A nanobody against SpoVG, substitution by substitution

The starting design is a 125-residue nanobody that sits against a helix and a neighbouring strand of SpoVG, a putative septation protein from Bacillota.

Target sequence: MNITDVRIRKVETDNRMKAIASITLDDCFVIHDLRVIQGDEHLFVAMPSRKTSTGEFKDIAHPINHDTRKELEQFVIKAYEEAE

Starting design: EVQLVESGGGLVQPGGSLTLSCAASGFSISNAFMAWYRQAPGKKRELVAGIFSETRIDYMDSVKGRFTISRDNAKNSVYLQMNSLRAEDTAVYYCATGPRIPPPKKGYVTLRLLWGQGTLVTVSS

The predicted pose of the binder on its target:
């Protein structure tokens, strides 16, 4: 499963959220509402989530292996940097 | 027009080495995302190594320490040095980049992955 497209929109906020992103997988599947977040020393990517019945947030889509997680983060962060 | 042309594939013994080359045209590779992907028969294409910025180069876990991605801006080319090759490295290797499509708007970027035609690497006794 390959990321074939990344769309990003920079946002201006009072907090650490810097952008909202969508990724396209294999030219046939889109995941919306990824978020670029400024951590203490580096950016990271938060997956889309929803609030559960107990009030906690749970990711509704996420990578399940390390190489896929790295690819996703690197692409989304690259798109954020290109927007600058 | 953006084009990527891979070369350097071939048949090699386990434990051997190969260097793959990717000649880019239609854009400058300076500061561009440049990567190598591979696709083994019956499997999905997977990211092998990527240059995401001057300071962010990453490798899939199974190739760390064996493969090195590099670029030569003067030749507008990207390379993959593959050492200690194993049978599981047998695949078609693709050079990839992500130019903006459509043109960027203020505060917006869309990156679309583009691939070359690939070069076959076979690791076999």
């Amino acid at each position: 499963m390959n990321i074939t497209d990344v769309r990003i929109r920079k946002v201006e906020t009072d907090n650490r959220m810097k952008a909202i992103a969508s990724i396209t997988l294999d030219d046939c599947f889109v995941i919306h509402d990824l978020r670029v977040i400024q951590g203490d020393e580096h950016l990271f990517v938060a997956m889309p989530s929803r609030k559960t019945s107990t009030g906690e947030f749970k990711d509704i889509a996420h990578p399940i292996n390390h190489d896929t997680r790295k690819e996703l983060e690197q692409f989304v962060i690259k798109a954020y940097e290109e927007a600058e | 027009e953006v084009q990527l042309v891979e070369s350097g594939g071939g048949l090699v013994q386990p434990g051997g080495s190969l260097t793959l080359s990717c000649a880019a045209s239609g854009f400058s590779i300076s500061n561009a995302f440049m990567a190598w992907y591979r696709q083994a028969p019956g499997k999905k294409r997977e990211l092998v190594a990527g240059i995401f910025s001057e300071t962010r180069i990453d490798y899939m876990d199974s190739v760390k320490g064996r493969f090195t991605i590099s670029r030569d801006n003067a030749k507008n080319s990207v390379y993959l040095q593959m050492n200690s090759l194993r049978a599981e490295d047998t695949a078609v290797y693709y050079c990839a980049t992500g130019p903006r499509i459509p043109p960027p708007k203020k505060g917006y970027v869309t990156l679309r992955l583009l691939w070359g035609q690939g070069t076959l690497v076979t690791v076999s006794s």

Numbering is sequential along each chain and follows no antibody scheme. All structures and binding effects here are computed predictions; none is a laboratory measurement.

The binder's CDR3 runs alongside the target strand, making backbone hydrogen bonds to target T4, V6 and I8. CDR1, CDR2 and nearby framework residues cover the helix, around target K70 to E81. Each design modifies the best binder so far, the incumbent, and is compared with it.

We begin with F52E in CDR2. Binder F52 rests against target Q74 and has a backbone hydrogen bond with target K78. Predicted affinity is far lower than for the start, and no reliable pose emerges. The helix face probably needs a nonpolar partner here.

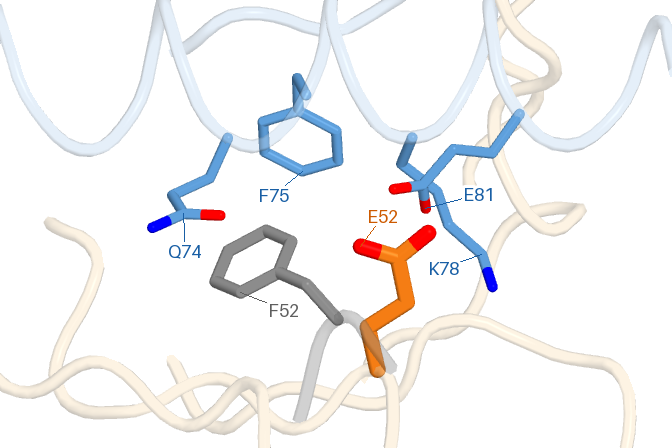
F52E on the earlier pose, with the old side chain gray, the new one orange, and target Q74, F75, K78 and E81 blue. Dashes in these pictures mark polar contacts in a single prediction; a bond that most other predictions lack is treated as absent in the text.

F33V shrinks a CDR1 side chain lying against target F75 and K78. Computationally, this binder compares favorably with the start, and it becomes the incumbent. Valine keeps both contacts, and binder F52 now also reaches target F75. The smaller residue may let the loops settle closer.

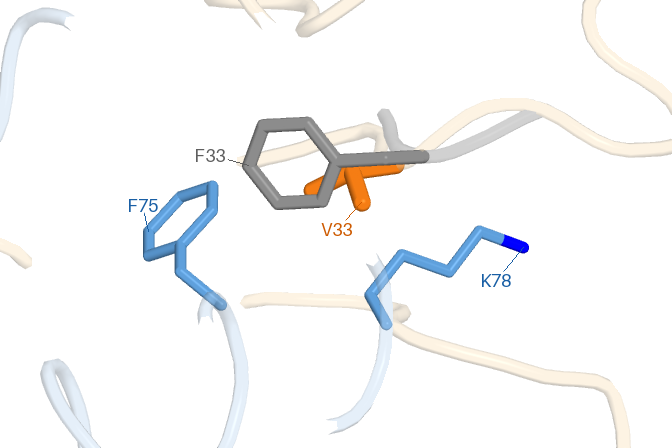
F33V beside target F75 and K78.

Y59K changes a CDR2 residue whose backbone bonds to target K70. With it in place, the modelled target is engaged worse than by the incumbent. That bond survives, but binder L113 loses its backbone bond to target T4, and binder Y108 shifts from target R9 to R7. Local contacts do not explain these distant changes.

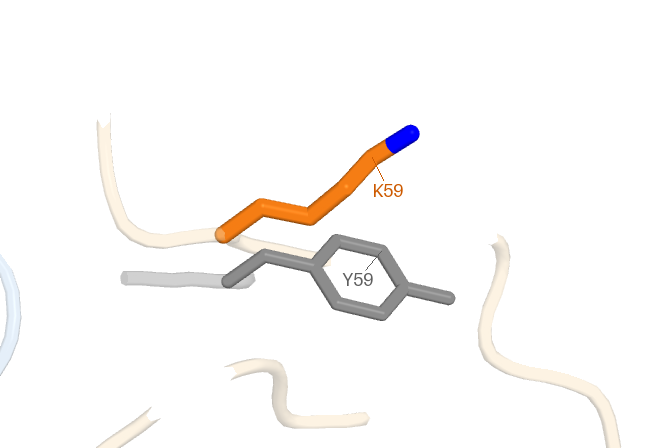
Y59K, with no target residue near enough to draw.

T110W enlarges a CDR3 residue that only brushes target D5, V6 and R7. The binder is predicted to hold the target far less firmly, with no dependable pose. Tryptophan may be too bulky for the strands to pair.

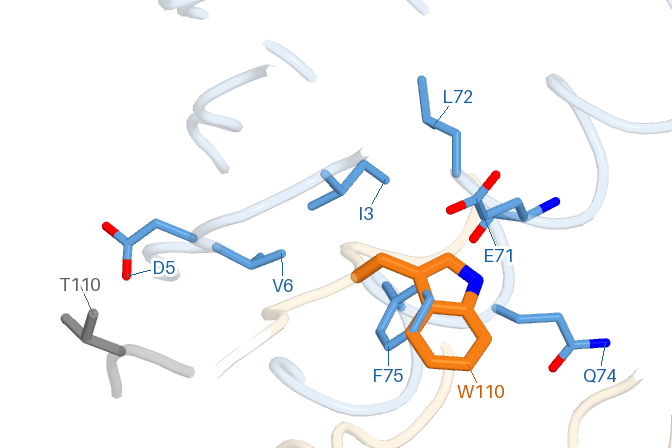
T110W on the earlier pose, with target residues including D5, V6 and F75.

The next design combines F52S, Y108Q and R112N. Binder F52 meets target Q74, F75 and K78; in CDR3, Y108 leans on target R9 and R112 forms a salt bridge with target D27. Following these substitutions, the target is expected to be bound far worse. No convincing pose remains. Two rings and a charge disappear together, so the blame cannot be divided.

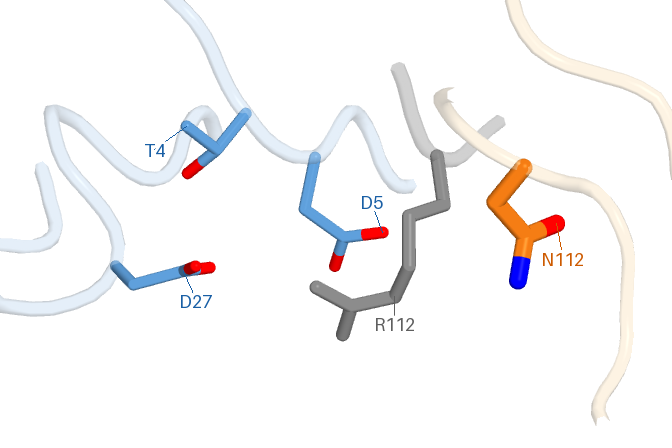
R112N on the earlier pose, near target T4, D5 and D27.

Now take V33T, T110Q and L111I together. Binder V33 contacts target F75 and K78, binder T110 grazes the strand, and binder L111 pairs with target V6 while touching target K78 and A79. Predicted affinity is lower than the incumbent's. Threonine 33 scarcely reaches the helix, and CDR3 slips by two residues: binder I111, V109 and G107 now pair with target T4, V6 and I8. The slip plausibly costs binding, though no single substitution is isolated as its cause.

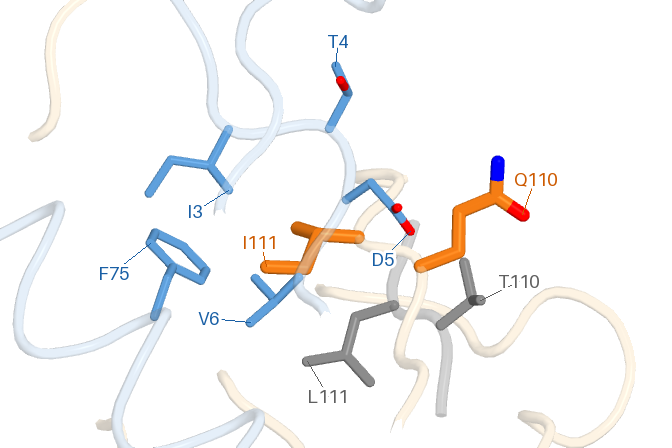
L111I and T110Q near target T4, D5, V6 and F75, with the old binder laid onto the new pose.

Another design carries D58L, P102G and V109A. In CDR2, D58 forms a salt bridge with target K70 and a hydrogen bond with target Q74. In CDR3, P102 has no steady contact, while V109 pairs with target I8 and touches target A79, E82 and A83. Computationally, this binder binds better, and all three substitutions are carried forward. L58 lies against target K70 and E71, presumably along their nonpolar stems. A109 keeps the backbone bond and still touches target E82 and A83, while binder R112 trades target D27 for D5. The credit belongs to the set.

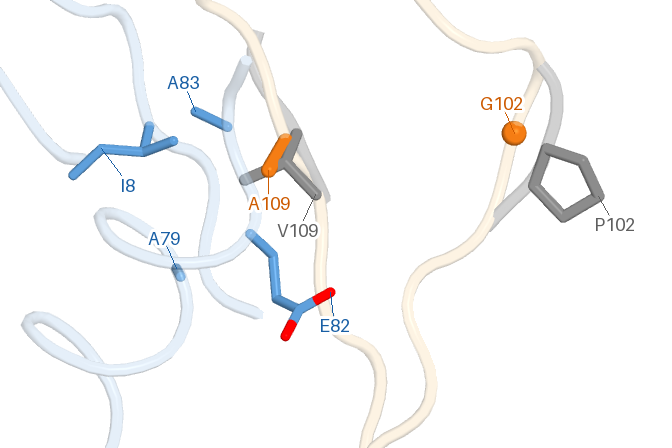
V109A and P102G, with target I8, A79, E82 and A83.

G107W replaces a CDR3 glycine paired, backbone to backbone, with target K10. With it in place, predicted engagement is far worse. The pairing is lost, as are the contacts of binder Y108 and T110 with target R9 and R7. This end of the strand probably needs glycine's small size or flexibility.

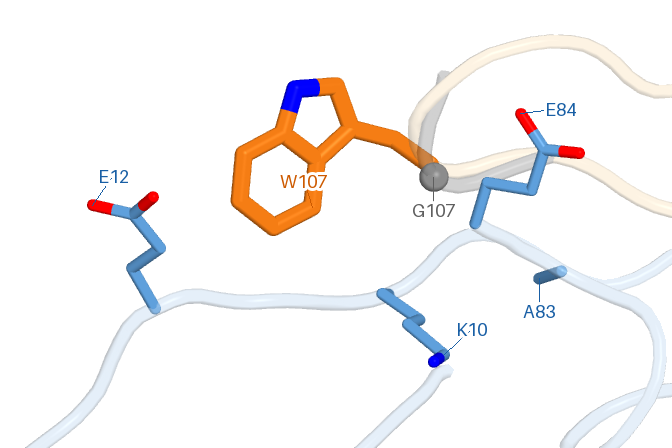
G107W near target K10, E12, A83 and E84.

V33W, K106E and G107Q come together. Binder V33 sits on target F75 and K78, binder K106 skims target E84, and binder G107 pairs with target K10. The modelled binder holds the target far less firmly and finds no reliable pose. Crowding at binder position 33 or 107 is plausible, but the charge reversal could also contribute.

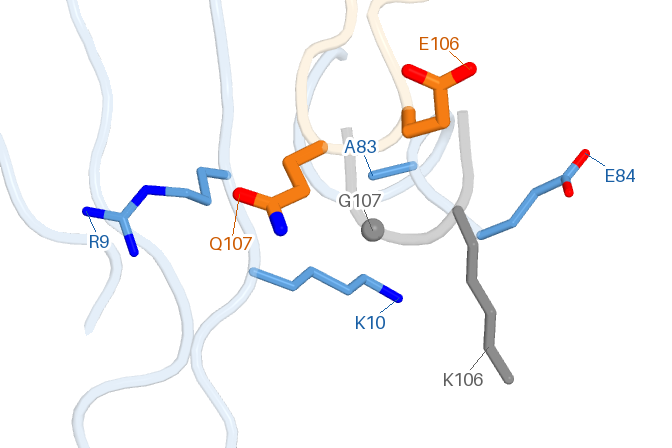
G107Q and K106E on the earlier pose, near target R9, K10, A83 and E84.

V33D puts an acid where valine meets target F75 and K78. Following it, the target is expected to be bound far worse, and no trustworthy pose appears. Despite the nearby lysine, burying a charge against an aromatic ring is probably too costly.

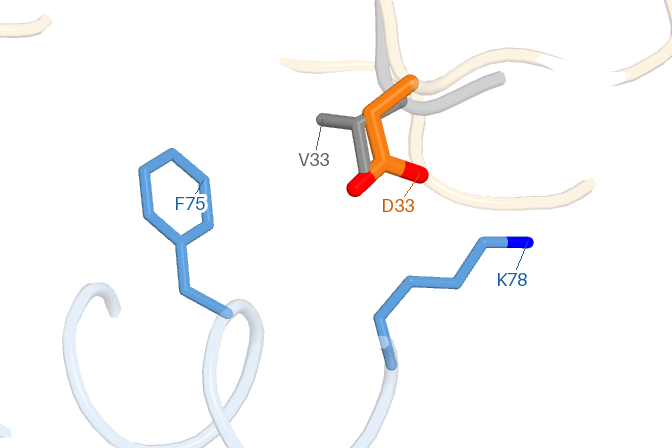
V33D beside target F75 and K78.

F52D replaces the ring covering target Q74 and F75. Predicted affinity is far lower, with no settled pose. Every design with a polar or acidic residue here fares badly, which suggests that this patch needs hydrophobic cover.

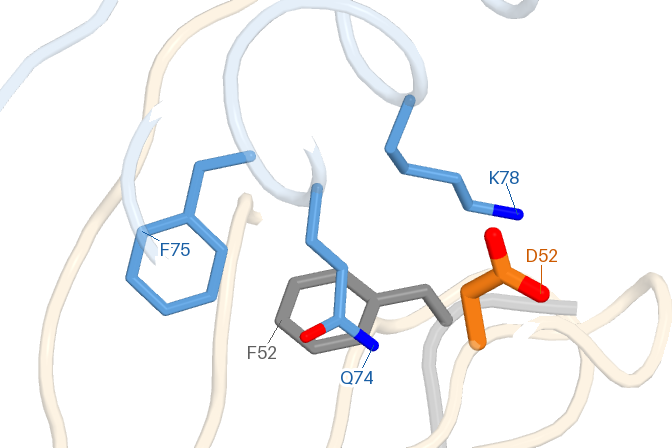
F52D beside target Q74, F75 and K78.

R100H, A109M and L113N all alter CDR3. R100 contacts target E82 and E84, A109 pairs with target I8 beside the helix end, and L113 pairs with target T4 and touches target F75. Computationally, this binder compares very unfavorably with the incumbent, and its pose is uncertain. Lost charge, added bulk and lost hydrophobic contact are all possible causes.

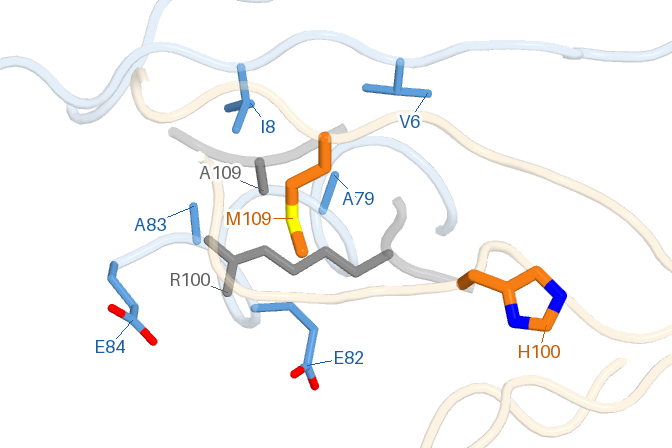
A109M and R100H, with target V6, I8, A79, E82, A83 and E84.

L111F enlarges the CDR3 leucine that pairs with target V6 and rests on target K78, A79 and E82. With it in place, the modelled target is engaged worse. The backbone bond persists, but the contact with target K78 goes, and binder R100 and A109 no longer press on target E82. The ring seems to fit less well between strand and helix.

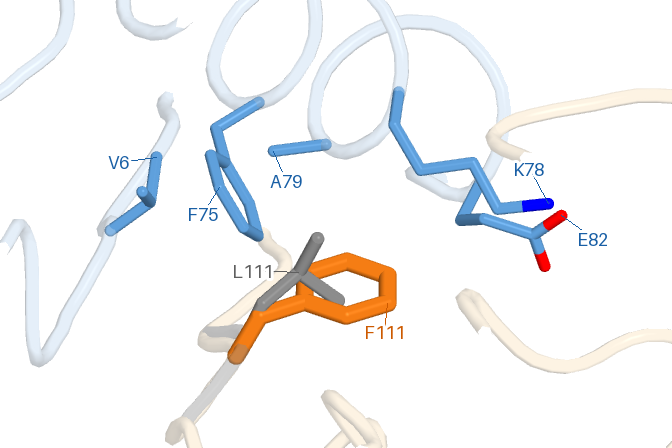
L111F among target V6, F75, K78, A79 and E82.

P99L changes a CDR3 residue with no lasting target contact. The binder is predicted to hold the target far more firmly, and it becomes the incumbent. Leucine makes no steady contact either. Binder R112 leaves target D5 and R7 for target D27 and the T4 backbone, and binder D61 regains a salt bridge with target K70. Removing proline may let the loop adopt a better shape, though direct contacts cannot explain the gain.

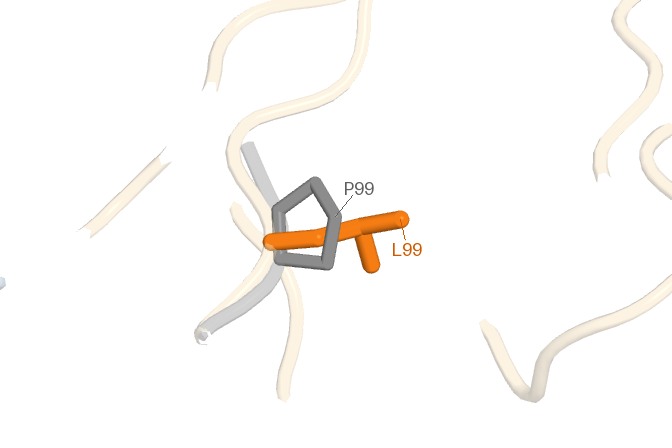
P99L, with no target residue near enough to draw.

R56Q alters a CDR2 arginine with a hydrogen bond to target Q74 and a salt bridge to target E81. The target is expected to be bound about as well as by the incumbent, which stays. Glutamine keeps only the hydrogen bond, so the salt bridge appears dispensable.

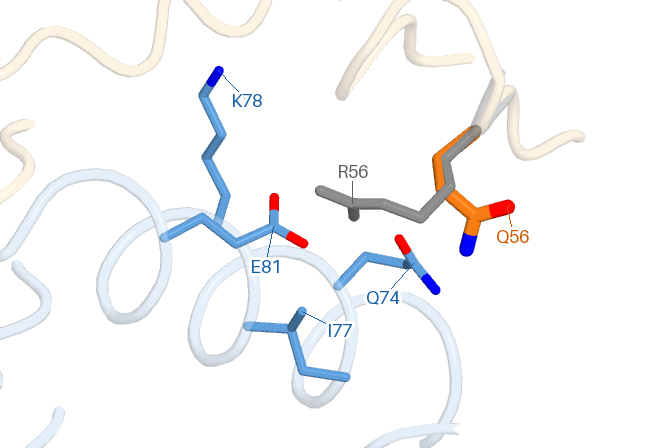
R56Q near target Q74, I77, K78 and E81.

N31D changes a CDR1 residue with a backbone bond to target K78. Predicted affinity is similar, and the substitution is not kept. Binder positions 31 and 52 lose their bonds to target K78, and binder D61 loses its salt bridge, while binder G107 gains a backbone bond to target E84. These changes may be minor or may offset each other.

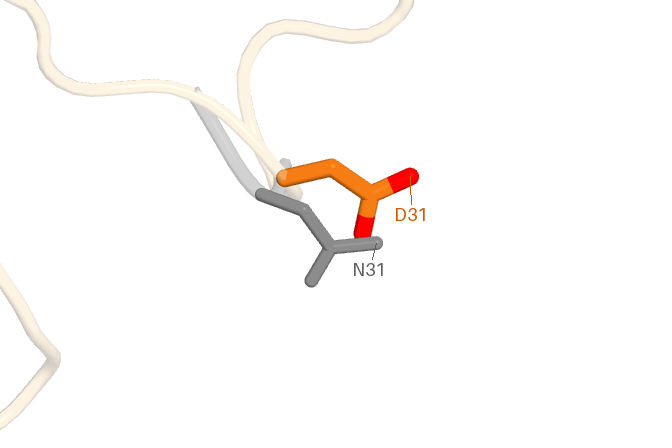
N31D, with no target residue near enough to draw.

S28T, T55D and L58N span CDR1 and CDR2. Of the old residues, only L58 steadily touches the target, at K70 and E71. Computationally, this binder is comparable to the incumbent, which remains. N58 still meets target K70, and binder Y59 regains its backbone bond there. Leucine therefore seems inessential at this position.

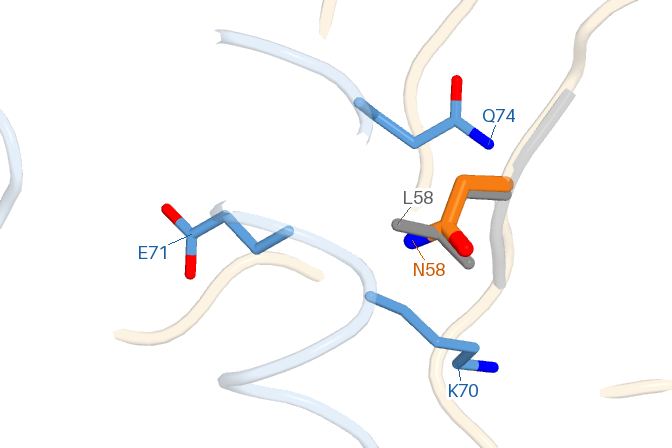
L58N near target K70, E71 and Q74.

V33P replaces the valine against target F75 and K78. With it in place, the modelled target is engaged about equally well, and valine is retained. Proline keeps both contacts, and binder Y37 now rests on target E71. Compact, nonpolar character appears to be what matters here.

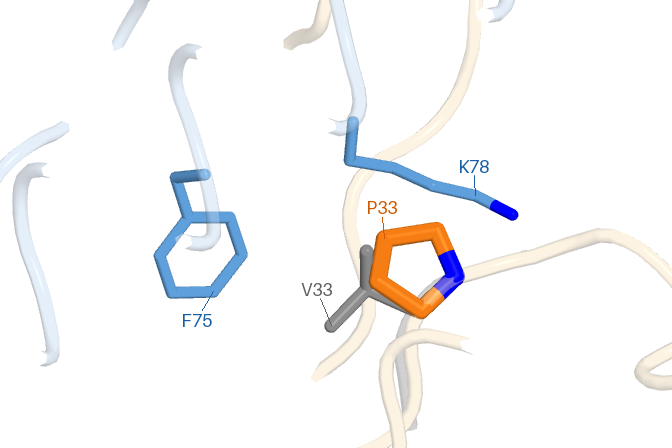
V33P beside target F75 and K78.

The best design overall carries F33V, D58L, P99L, P102G and V109A. It is predicted to bind far better than the start, with a confidently modelled interface.

Its sequence: EVQLVESGGGLVQPGGSLTLSCAASGFSISNAVMAWYRQAPGKKRELVAGIFSETRILYMDSVKGRFTISRDNAKNSVYLQMNSLRAEDTAVYYCATGLRIGPPKKGYATLRLLWGQGTLVTVSS

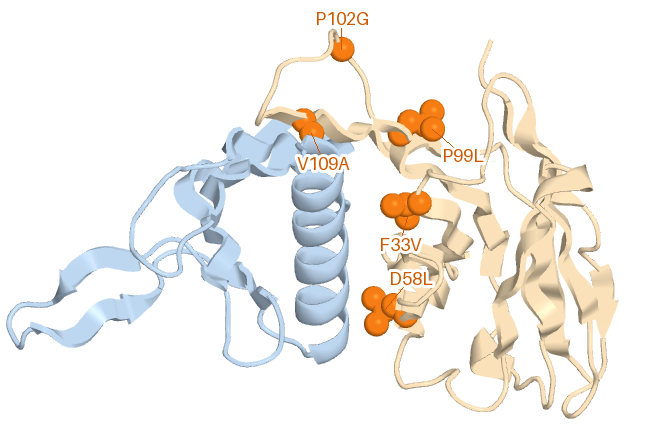
The whole final complex, with the target pale blue, the binder pale orange and side chains that differ from the start as orange spheres.

Against this target, the predictions favor a CDR3 strand held in register, with binder G107, A109, L111 and L113 paired to target K10, I8, V6 and T4. In the binder, they prefer glycine at 107, a modest side chain at 110, leucine over phenylalanine at 111 and leucine over proline at 99. Over target Q74, F75 and K78, they favor a compact nonpolar residue at binder position 33 and phenylalanine at 52. Binder positions 31, 56 and 58 tolerate the polar alternatives tried. The binder changes they disfavor include acids at 33 or 52, lysine at 59 and tryptophan at 107 or 110.